The binder covered a patch of centromere protein M made up of an exposed strand, the face of a neighboring helix and nearby loops rich in basic residues. No experiment has tested any of this; structures and outcomes alike are computed predictions.

Target sequence: MAGVLRSCGAWNVDSVISFLIVATGQLCDKVFEVIQGSTRNRKYLIAVHKCESVSDILRSKPDLHVDFVVFAFDGRISHHVSEVEKNISLLDEFFIISGRACLVNCYGSPNTMGLMGHTANRLRDRYCLRLLSANVYNSEGLKNLGDRILNLAEALMGVNSGVPDLNMLTLL

Starting minibinder, 63 residues: MRSDIKRRVSRANGYELEIVEDEKLYQMTITDANGNVIAVLLTSDLADFAEAERIGEAWIDRQ

The predicted pose of the binder on its target:
């Protein structure tokens, strides 16, 4: 697996959490917005980077420091799912093994189940990543997404979460 | 409260720092000399705008 991004090792110095959002431009922007909206009351600096493809970051910013990766997709769109799998294969294995990434299924209908749900669950199970589901076409569905993303990253990094290191071991 | 967007431009190490504040939520966009965005930093609840400038400049200096 090609090392796209430099793994950060143990967090201990800067009180900075660096995120990479991997999604189509519209979904990248929506995920960025919800992270931005959840920044209040966080006692650390959040750095955010966006790309549609991990290959783009490999070309333009090969030494970029990233702590946590967010893969956002619409589970109804098979091309989005294929792109997520491709992008996961380009990441340093550290992100996957350590659970320093999550999946976000951004489907458009809150009541659509079946194949879309199974497809997202297949990604979760195959890569052992946390899966978050949010209806990004509904403002209520977006409200908690940023907090859920930030809470996952905090738990893994041990930053201002109050979560013991045992939770990080569990996530690994 | 100073509402609205505030903008500051500061050059350190060839980078430019743009800071936007809304209700004590700060977004710092850092661009290189070519205008490419190299980072977006988010933070909140700083004592004043000058603290945001110091944080952004310190981040730039570490690059």
């Amino acid at each position: 697996m090609a090392g796209v991004l430099r793994s950060c090792g143990a967090w201990n110095v800067d009180s900075v959490i660096s995120f990479l959002i991997v999604a189509t431009g519209q979904l990248c922007d929506k995920v960025f917005e919800v992270i931005q909206g959840s920044t209040r009351n966080r006692k650390y600096l959040i750095a955010v980077h966006k790309c549609e493809s991990v290959s783009d970051i490999l070309r333009s910013k090969p030494d970029l420091h990233v702590d946590f990766v967010v893969f956002a997709f619409d589970g109804r769109i098979s091309h989005h799912v294929s792109e997520v799998e491709k992008n996961i294969s380009l990441l340093d294995e550290f992100f996957i093994i350590s659970g320093r990434a999550c999946l976000v299924n951004c489907y458009g209908s809150p009541n659509t189940m079946g194949l879309m749900g199974h497809t997202a669950n297949r990604l979760r199970d195959r890569y052992c990543l946390r899966l978050l589901s949010a209806n990004v076409y509904n403002s209520e569905g977006l409200k908690n997404l940023g907090d859920r993303i930030l809470n996952l990253a905090e738990a893994l990094m041990g930053v201002n979460s109050g979560v013991p290191d045992l939770n990080m071991l569990t996530l690994l | 409260m100073r509402s609205d967007i505030k903008r500051r431009v500061s050059r350190a190490n060839g980078y430019e720092l743009e800071i936007v504040e809304d209700e004590k939520l700060y977004q710092m966009t850092i661009t290189d000399a070519n205008g490419n965005v190299i980072a977006v930093l988010l933070t909140s609840d700083l004592a004043d705008f000058a603290e945001a400038e110091r944080i952004g400049e310190a981040w730039i200096d570490r690059q």

The binder's fourth strand paired with the target strand, V40 and L42 forming backbone hydrogen bonds with target V48 and I46 while their side chains rested on target F32. Binder D22, E23 and L25 gathered around target R40. This sequence was the first baseline, and each design was built on the baseline of the moment.

The binder carrying E23→P and L25→G fell far below the baseline in predicted binding. The loop backbone at E23 had hydrogen-bonded to target R40, and L25, on the third strand, had lain against T39 and R40. No reliable arrangement emerged afterward. Proline may have distorted the loop, or glycine removed needed packing.

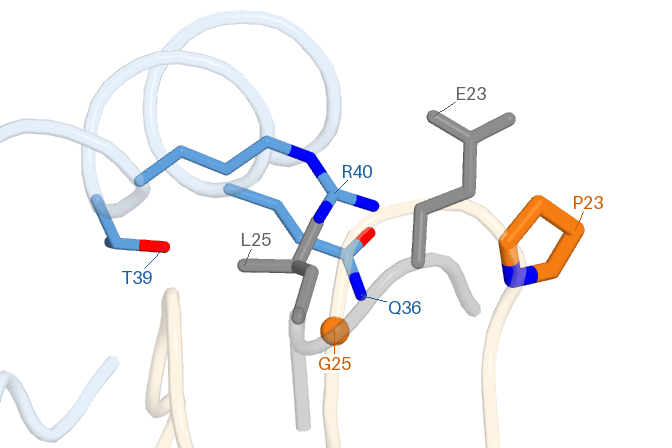
E23→P and L25→G near target Q36, T39 and R40, with old side chains gray, new ones orange and target residues blue. These views use one predicted model apiece and draw its polar contacts as dashes; the text counts only contacts that most of the models share.

When I38→A and T43→S were modeled, the complex was stabilized. Both shrank fourth-strand side chains. I38 had grazed target H49 and K61, whereas A38 hydrogen-bonded to K61 through its backbone. S43 gave up threonine's packing on target L45, but binder S44 and D45 settled against target R40 and K43, perhaps because the strand could seat differently. This became the baseline.

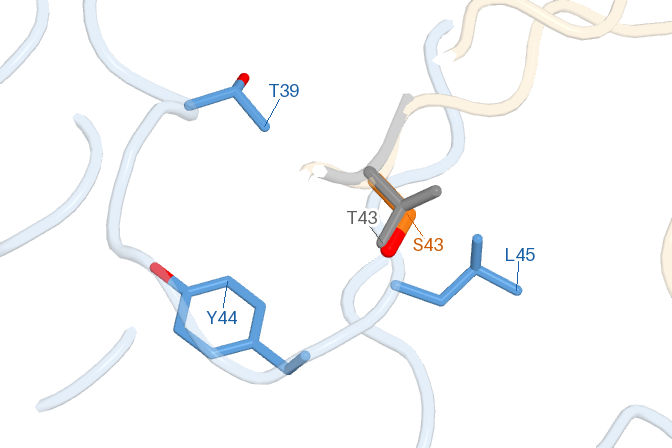
T43→S beside target T39, Y44 and L45.

Put simply, E23→D, K24→R and A58→P loosened the predicted grip. D23 kept the loop's backbone bond to target R40, which R24 now brushed. Position 58 had no steady target contact before or after. The contacts did not explain the decline, though proline may have strained the binder's helix.

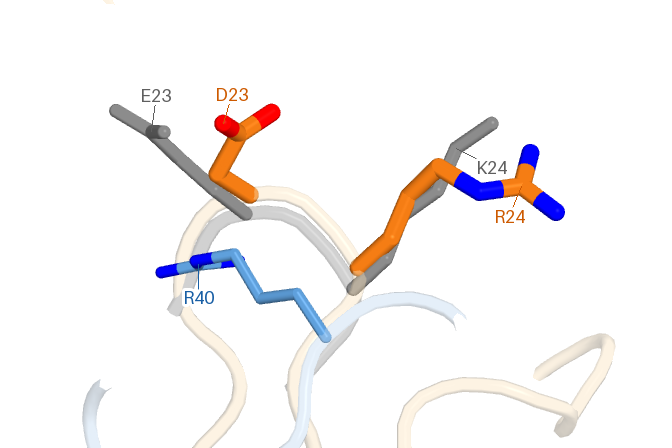
E23→D and K24→R next to target R40.

S43→D with D45→L: a far worse predicted binder. S43 had lightly touched target T39, Y44 and L45, and loop residue D45 had leaned on K43. The variant could not be placed with confidence. A charge at 43 may have fitted poorly, and leucine removed an acid from beside a lysine.

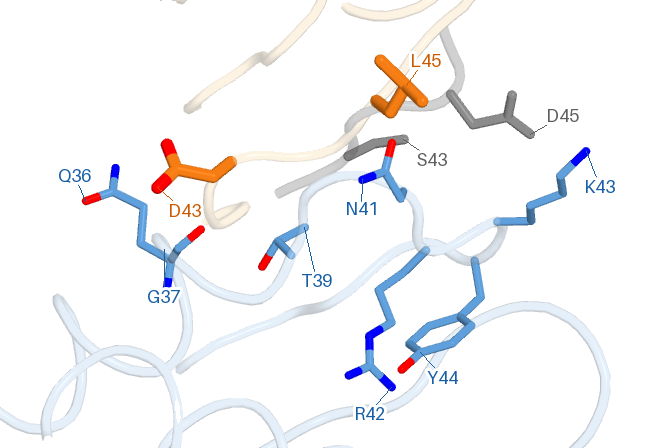
S43→D and D45→L laid onto the earlier pose, near target T39, R42, K43 and Y44.

What V40→P and A58→E did, basically, was sharply reduce predicted binding. V40 had covered target F32 and paired with V48, while A58 had no lasting contact. The variant found no dependable pose. Proline lacks the amide hydrogen used in strand pairing, making it the likelier cause.

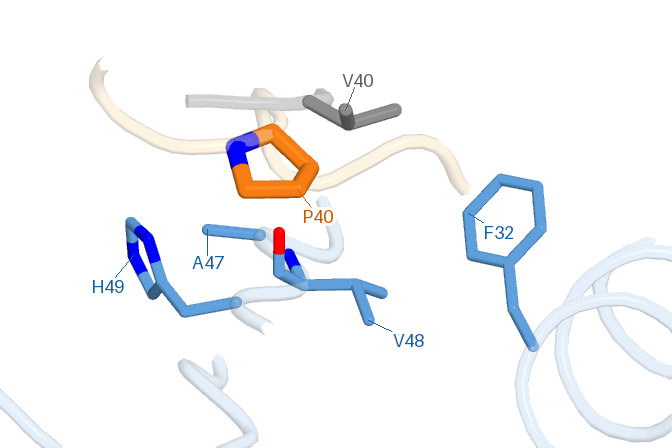
V40→P overlaid on the earlier pose, with target F32, A47, V48 and H49.

The design carrying V40→T and D45→N roughly matched the baseline in predicted binding and was not kept. Threonine, branched like valine, preserved the contacts with target F32 and V48. N45 stayed against target K43 and added a hydrogen bond to its backbone, with no evident net benefit.

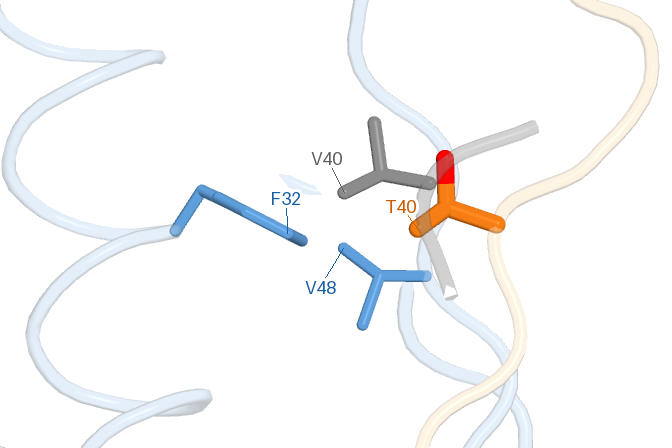
V40→T with target F32 and V48.

When L41→V, I55→W and R62→N were modeled, the complex was destabilized. On the fourth strand, V41 kept leucine's contact with target A47 and added L45. In the helix, W55 met target L45 as isoleucine had, and position 62 stayed unengaged. Binder L42, however, lost its packing against target I46, possibly because the altered bulk nudged the strand.

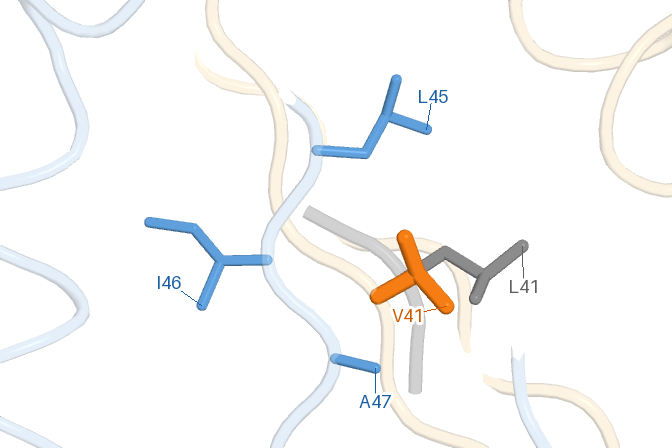
L41→V near target L45, I46 and A47, with the old binder laid onto the new pose.

In short, E23→D and V40→I made the binder stick more tightly in the model. D23 retained the backbone bond to target R40, and I40 still covered F32 and paired with V48, so the contacts offered no clear explanation. Isoleucine's extra carbon may have fitted the aromatic ring more fully. Both replacements entered the baseline.

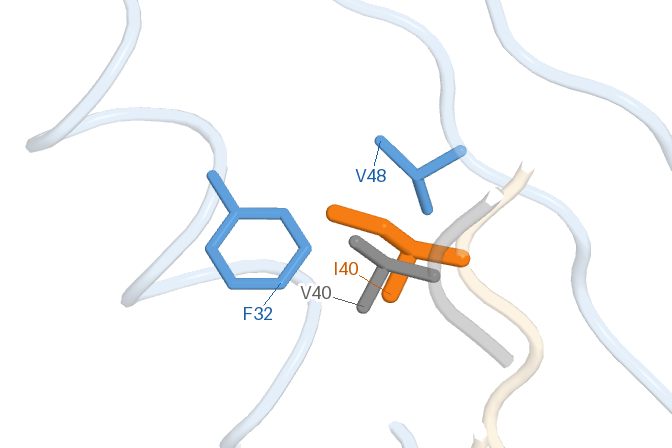
V40→I beside target F32 and V48.

D23→G with L46→F: a much poorer binder, as computed. G23 lost the bond to target R40, while F46, at a previously unengaged loop position, only skimmed target L45. The pose shifted, with binder L41 taking over from I55 against that leucine and S44 losing a bond to the backbone of target R42. A floppier loop or the bulky ring could have been responsible.

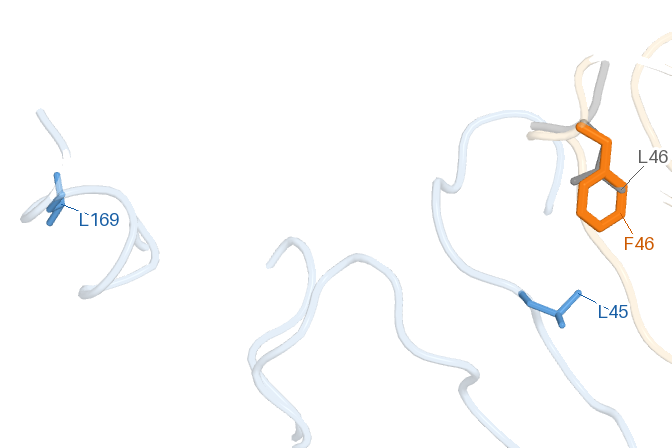
L46→F near target L45 and L169.

What L25→V and R62→E did was leave predicted binding about where it was, and the baseline stood. V25 held target T39 and R40 but no longer reached Q36, and E62 dropped a faint contact with target D14. The salt bridge to R40 passed from binder D22 to D23, which may have compensated for D22 letting go.

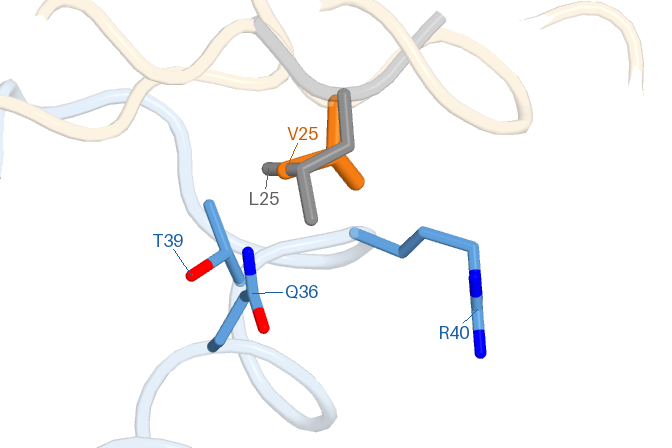
L25→V with target Q36, T39 and R40.

The binder carrying L25→V and S43→E underperformed the baseline in predicted binding. V25 again lost target Q36, and the R40 salt bridge again moved to D23. E43 pressed against target L45, which serine had only brushed, and binder S44 lost its bond to the R40 backbone. Since valine had been tolerated in the previous design, the long, charged glutamate was the likelier problem.

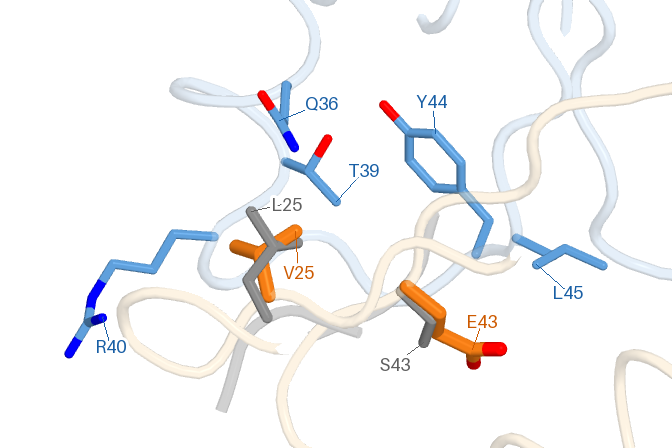
L25→V and S43→E among target Q36, T39, R40, Y44 and L45.

When L42→F and D45→E were modeled, the complex was severely destabilized. L42 had nestled among target F32, Q36 and I46, where helix meets strand, and D45 had rested on K43. No convincing pose remained. Glutamate preserved the charge, so suspicion fell mainly on a ring too large for leucine's niche.

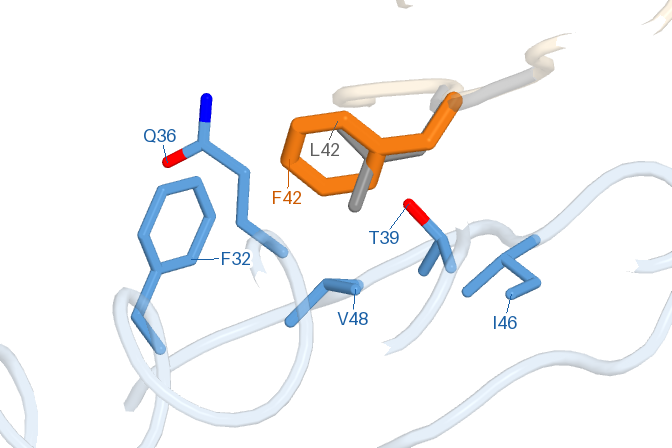
L42→F among target F32, Q36, T39, I46 and V48.

Put simply, A38→K and R62→K weakened predicted binding. A38 had only glancing contact with target H49 and K61 in this baseline; K38 made a backbone bond to K61, and K62 lost arginine's slight touch on target D14. Placing one lysine near another may have cost more than the bond returned.

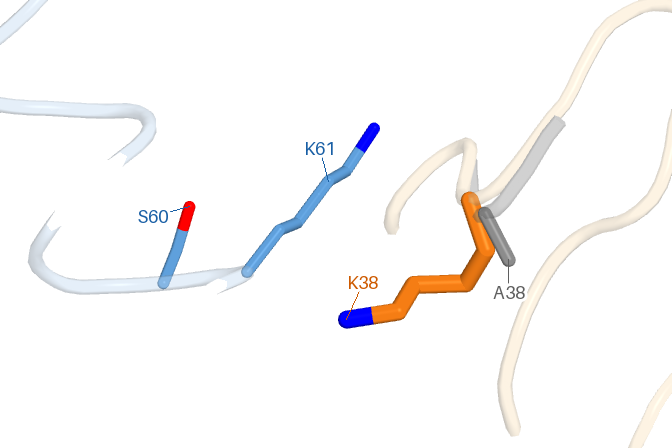
A38→K beside target S60 and K61.

L41→Y, L42→M and D45→I: a far weaker binder by prediction. The leucines had covered target A47, F32, Q36 and I46, and D45 had met K43. The variant had no trustworthy placement. Reshaping adjacent strand residues may have spoiled the fit, though losing the acid could also have mattered.

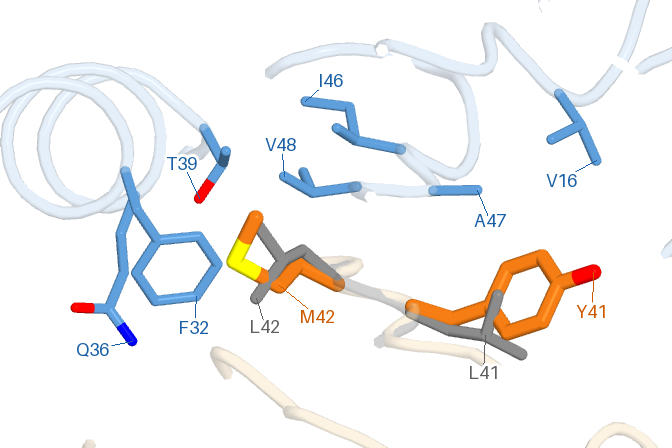
L41→Y and L42→M near target F32, Q36, I46 and A47.

What D22→Q and E51→T did, basically, was reduce predicted binding. D22, on the second strand, had held target R40 by a salt bridge and a backbone bond, and neutral Q22 kept neither. Binder L25 and D45 also slipped off target T39 and K43. Helix position 51 made no steady contact either way, which pointed toward the lost charge at 22.

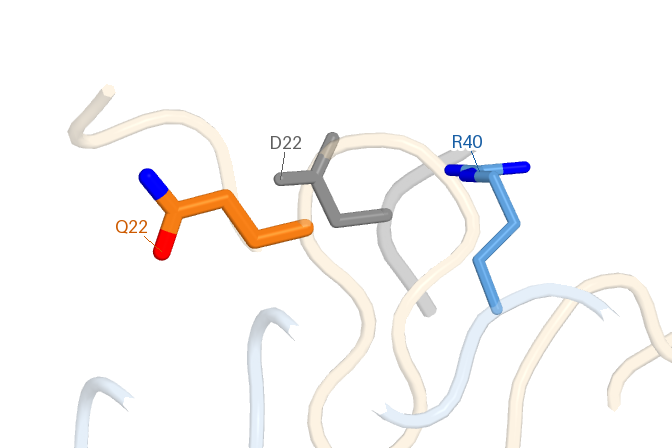
D22→Q next to target R40.

The design carrying A39→V, I40→T and S44→A outperformed the baseline in predicted binding and replaced it. On the fourth strand, A39 had scarcely reached target H49, whereas V39 packed against both A47 and H49. T40 maintained the F32 and V48 contacts. A44 stayed on target R40 but surrendered serine's hydrogen bonds to the backbone of T39, R40 and R42. Fuller strand packing, with a new backbone bond from binder A38 to H49, may have outweighed that loss.

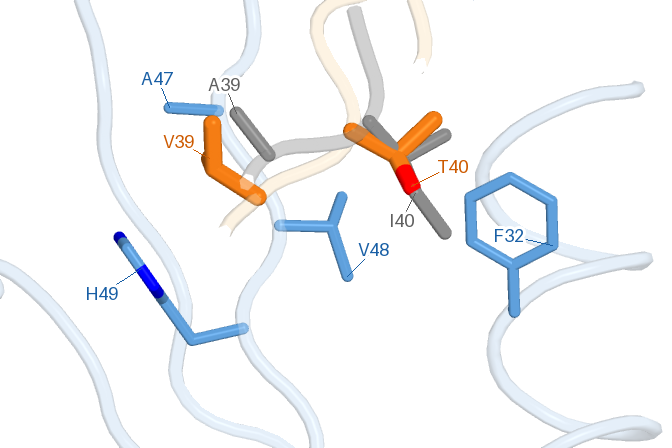
A39→V and I40→T with target F32, A47, V48 and H49.

When D22→E and M28→I were modeled, the complex was greatly destabilized. Despite keeping the charge, E22 lost the salt bridge and backbone bond to target R40 and merely grazed it. On the third strand, I28 lost methionine's marginal contact with target L45. The acid's length may have mattered, or isoleucine may have disturbed the binder's fold.

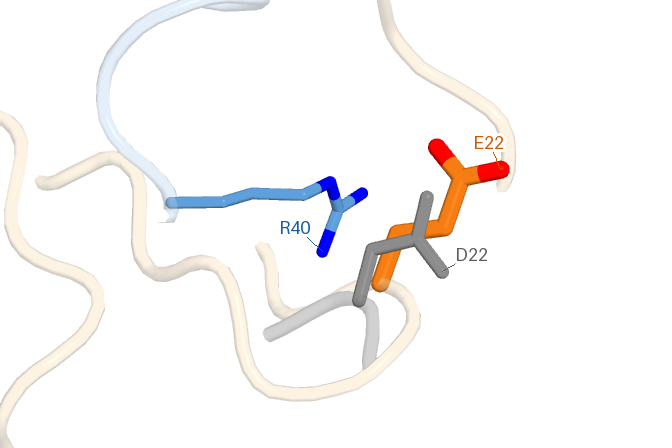
D22→E beside target R40.

In short, A38→V, A44→Q and E51→N left the binder with a much looser predicted hold. The A38 backbone had bonded to target H49 and K61, A44 had sat against R40, and E51 had no stable partner on the target. The new pose was uncertain, perhaps because larger side chains crowded both ends of the paired strand.

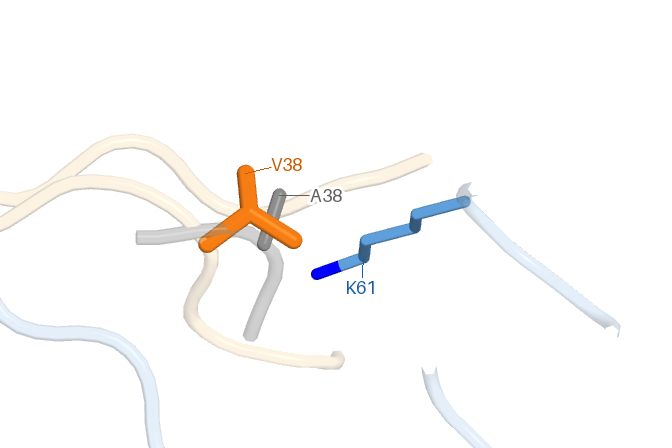
A38→V laid onto the earlier pose, near target K61.

The best design overall combined E23→D, I38→A, A39→V, V40→T, T43→S and S44→A. Its interface was confidently modeled, and its predicted binding was far better than at the start.

Final sequence: MRSDIKRRVSRANGYELEIVEDDKLYQMTITDANGNVAVTLLSADLADFAEAERIGEAWIDRQ

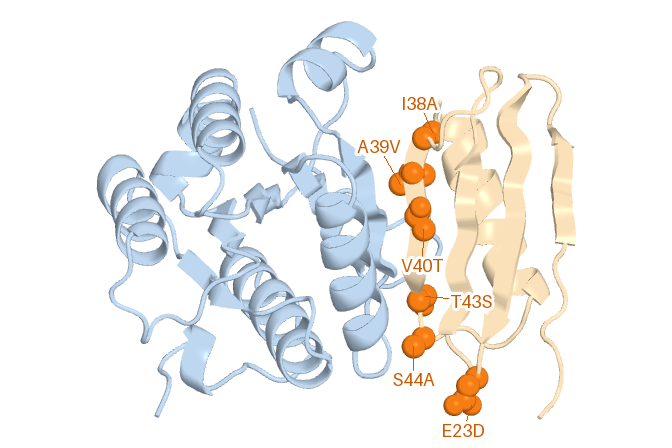
The final complex, with the target pale blue, the binder pale orange and side chains that differ from the start as orange spheres.

The predictions favored a binder that paired its fourth strand with target I46 and V48 while also holding target R40. Along that strand, they favored alanine at 38, valine at 39 against target A47 and H49, a beta-branched residue at 40 over F32, and leucines at 41 and 42. Small residues suited 43 and 44, with aspartate or asparagine at 45 beside target K43. Around R40, the preferred arrangement was aspartate at 22, an acid at 23 and an aliphatic side chain at 25.

Because replacements came in groups, these individual preferences remained inferences. The predictions disfavored designs with proline in the paired strand or helix, glycine or proline at 23, an acid at 43, lysine or valine at 38, or a substitute for D22 or L42.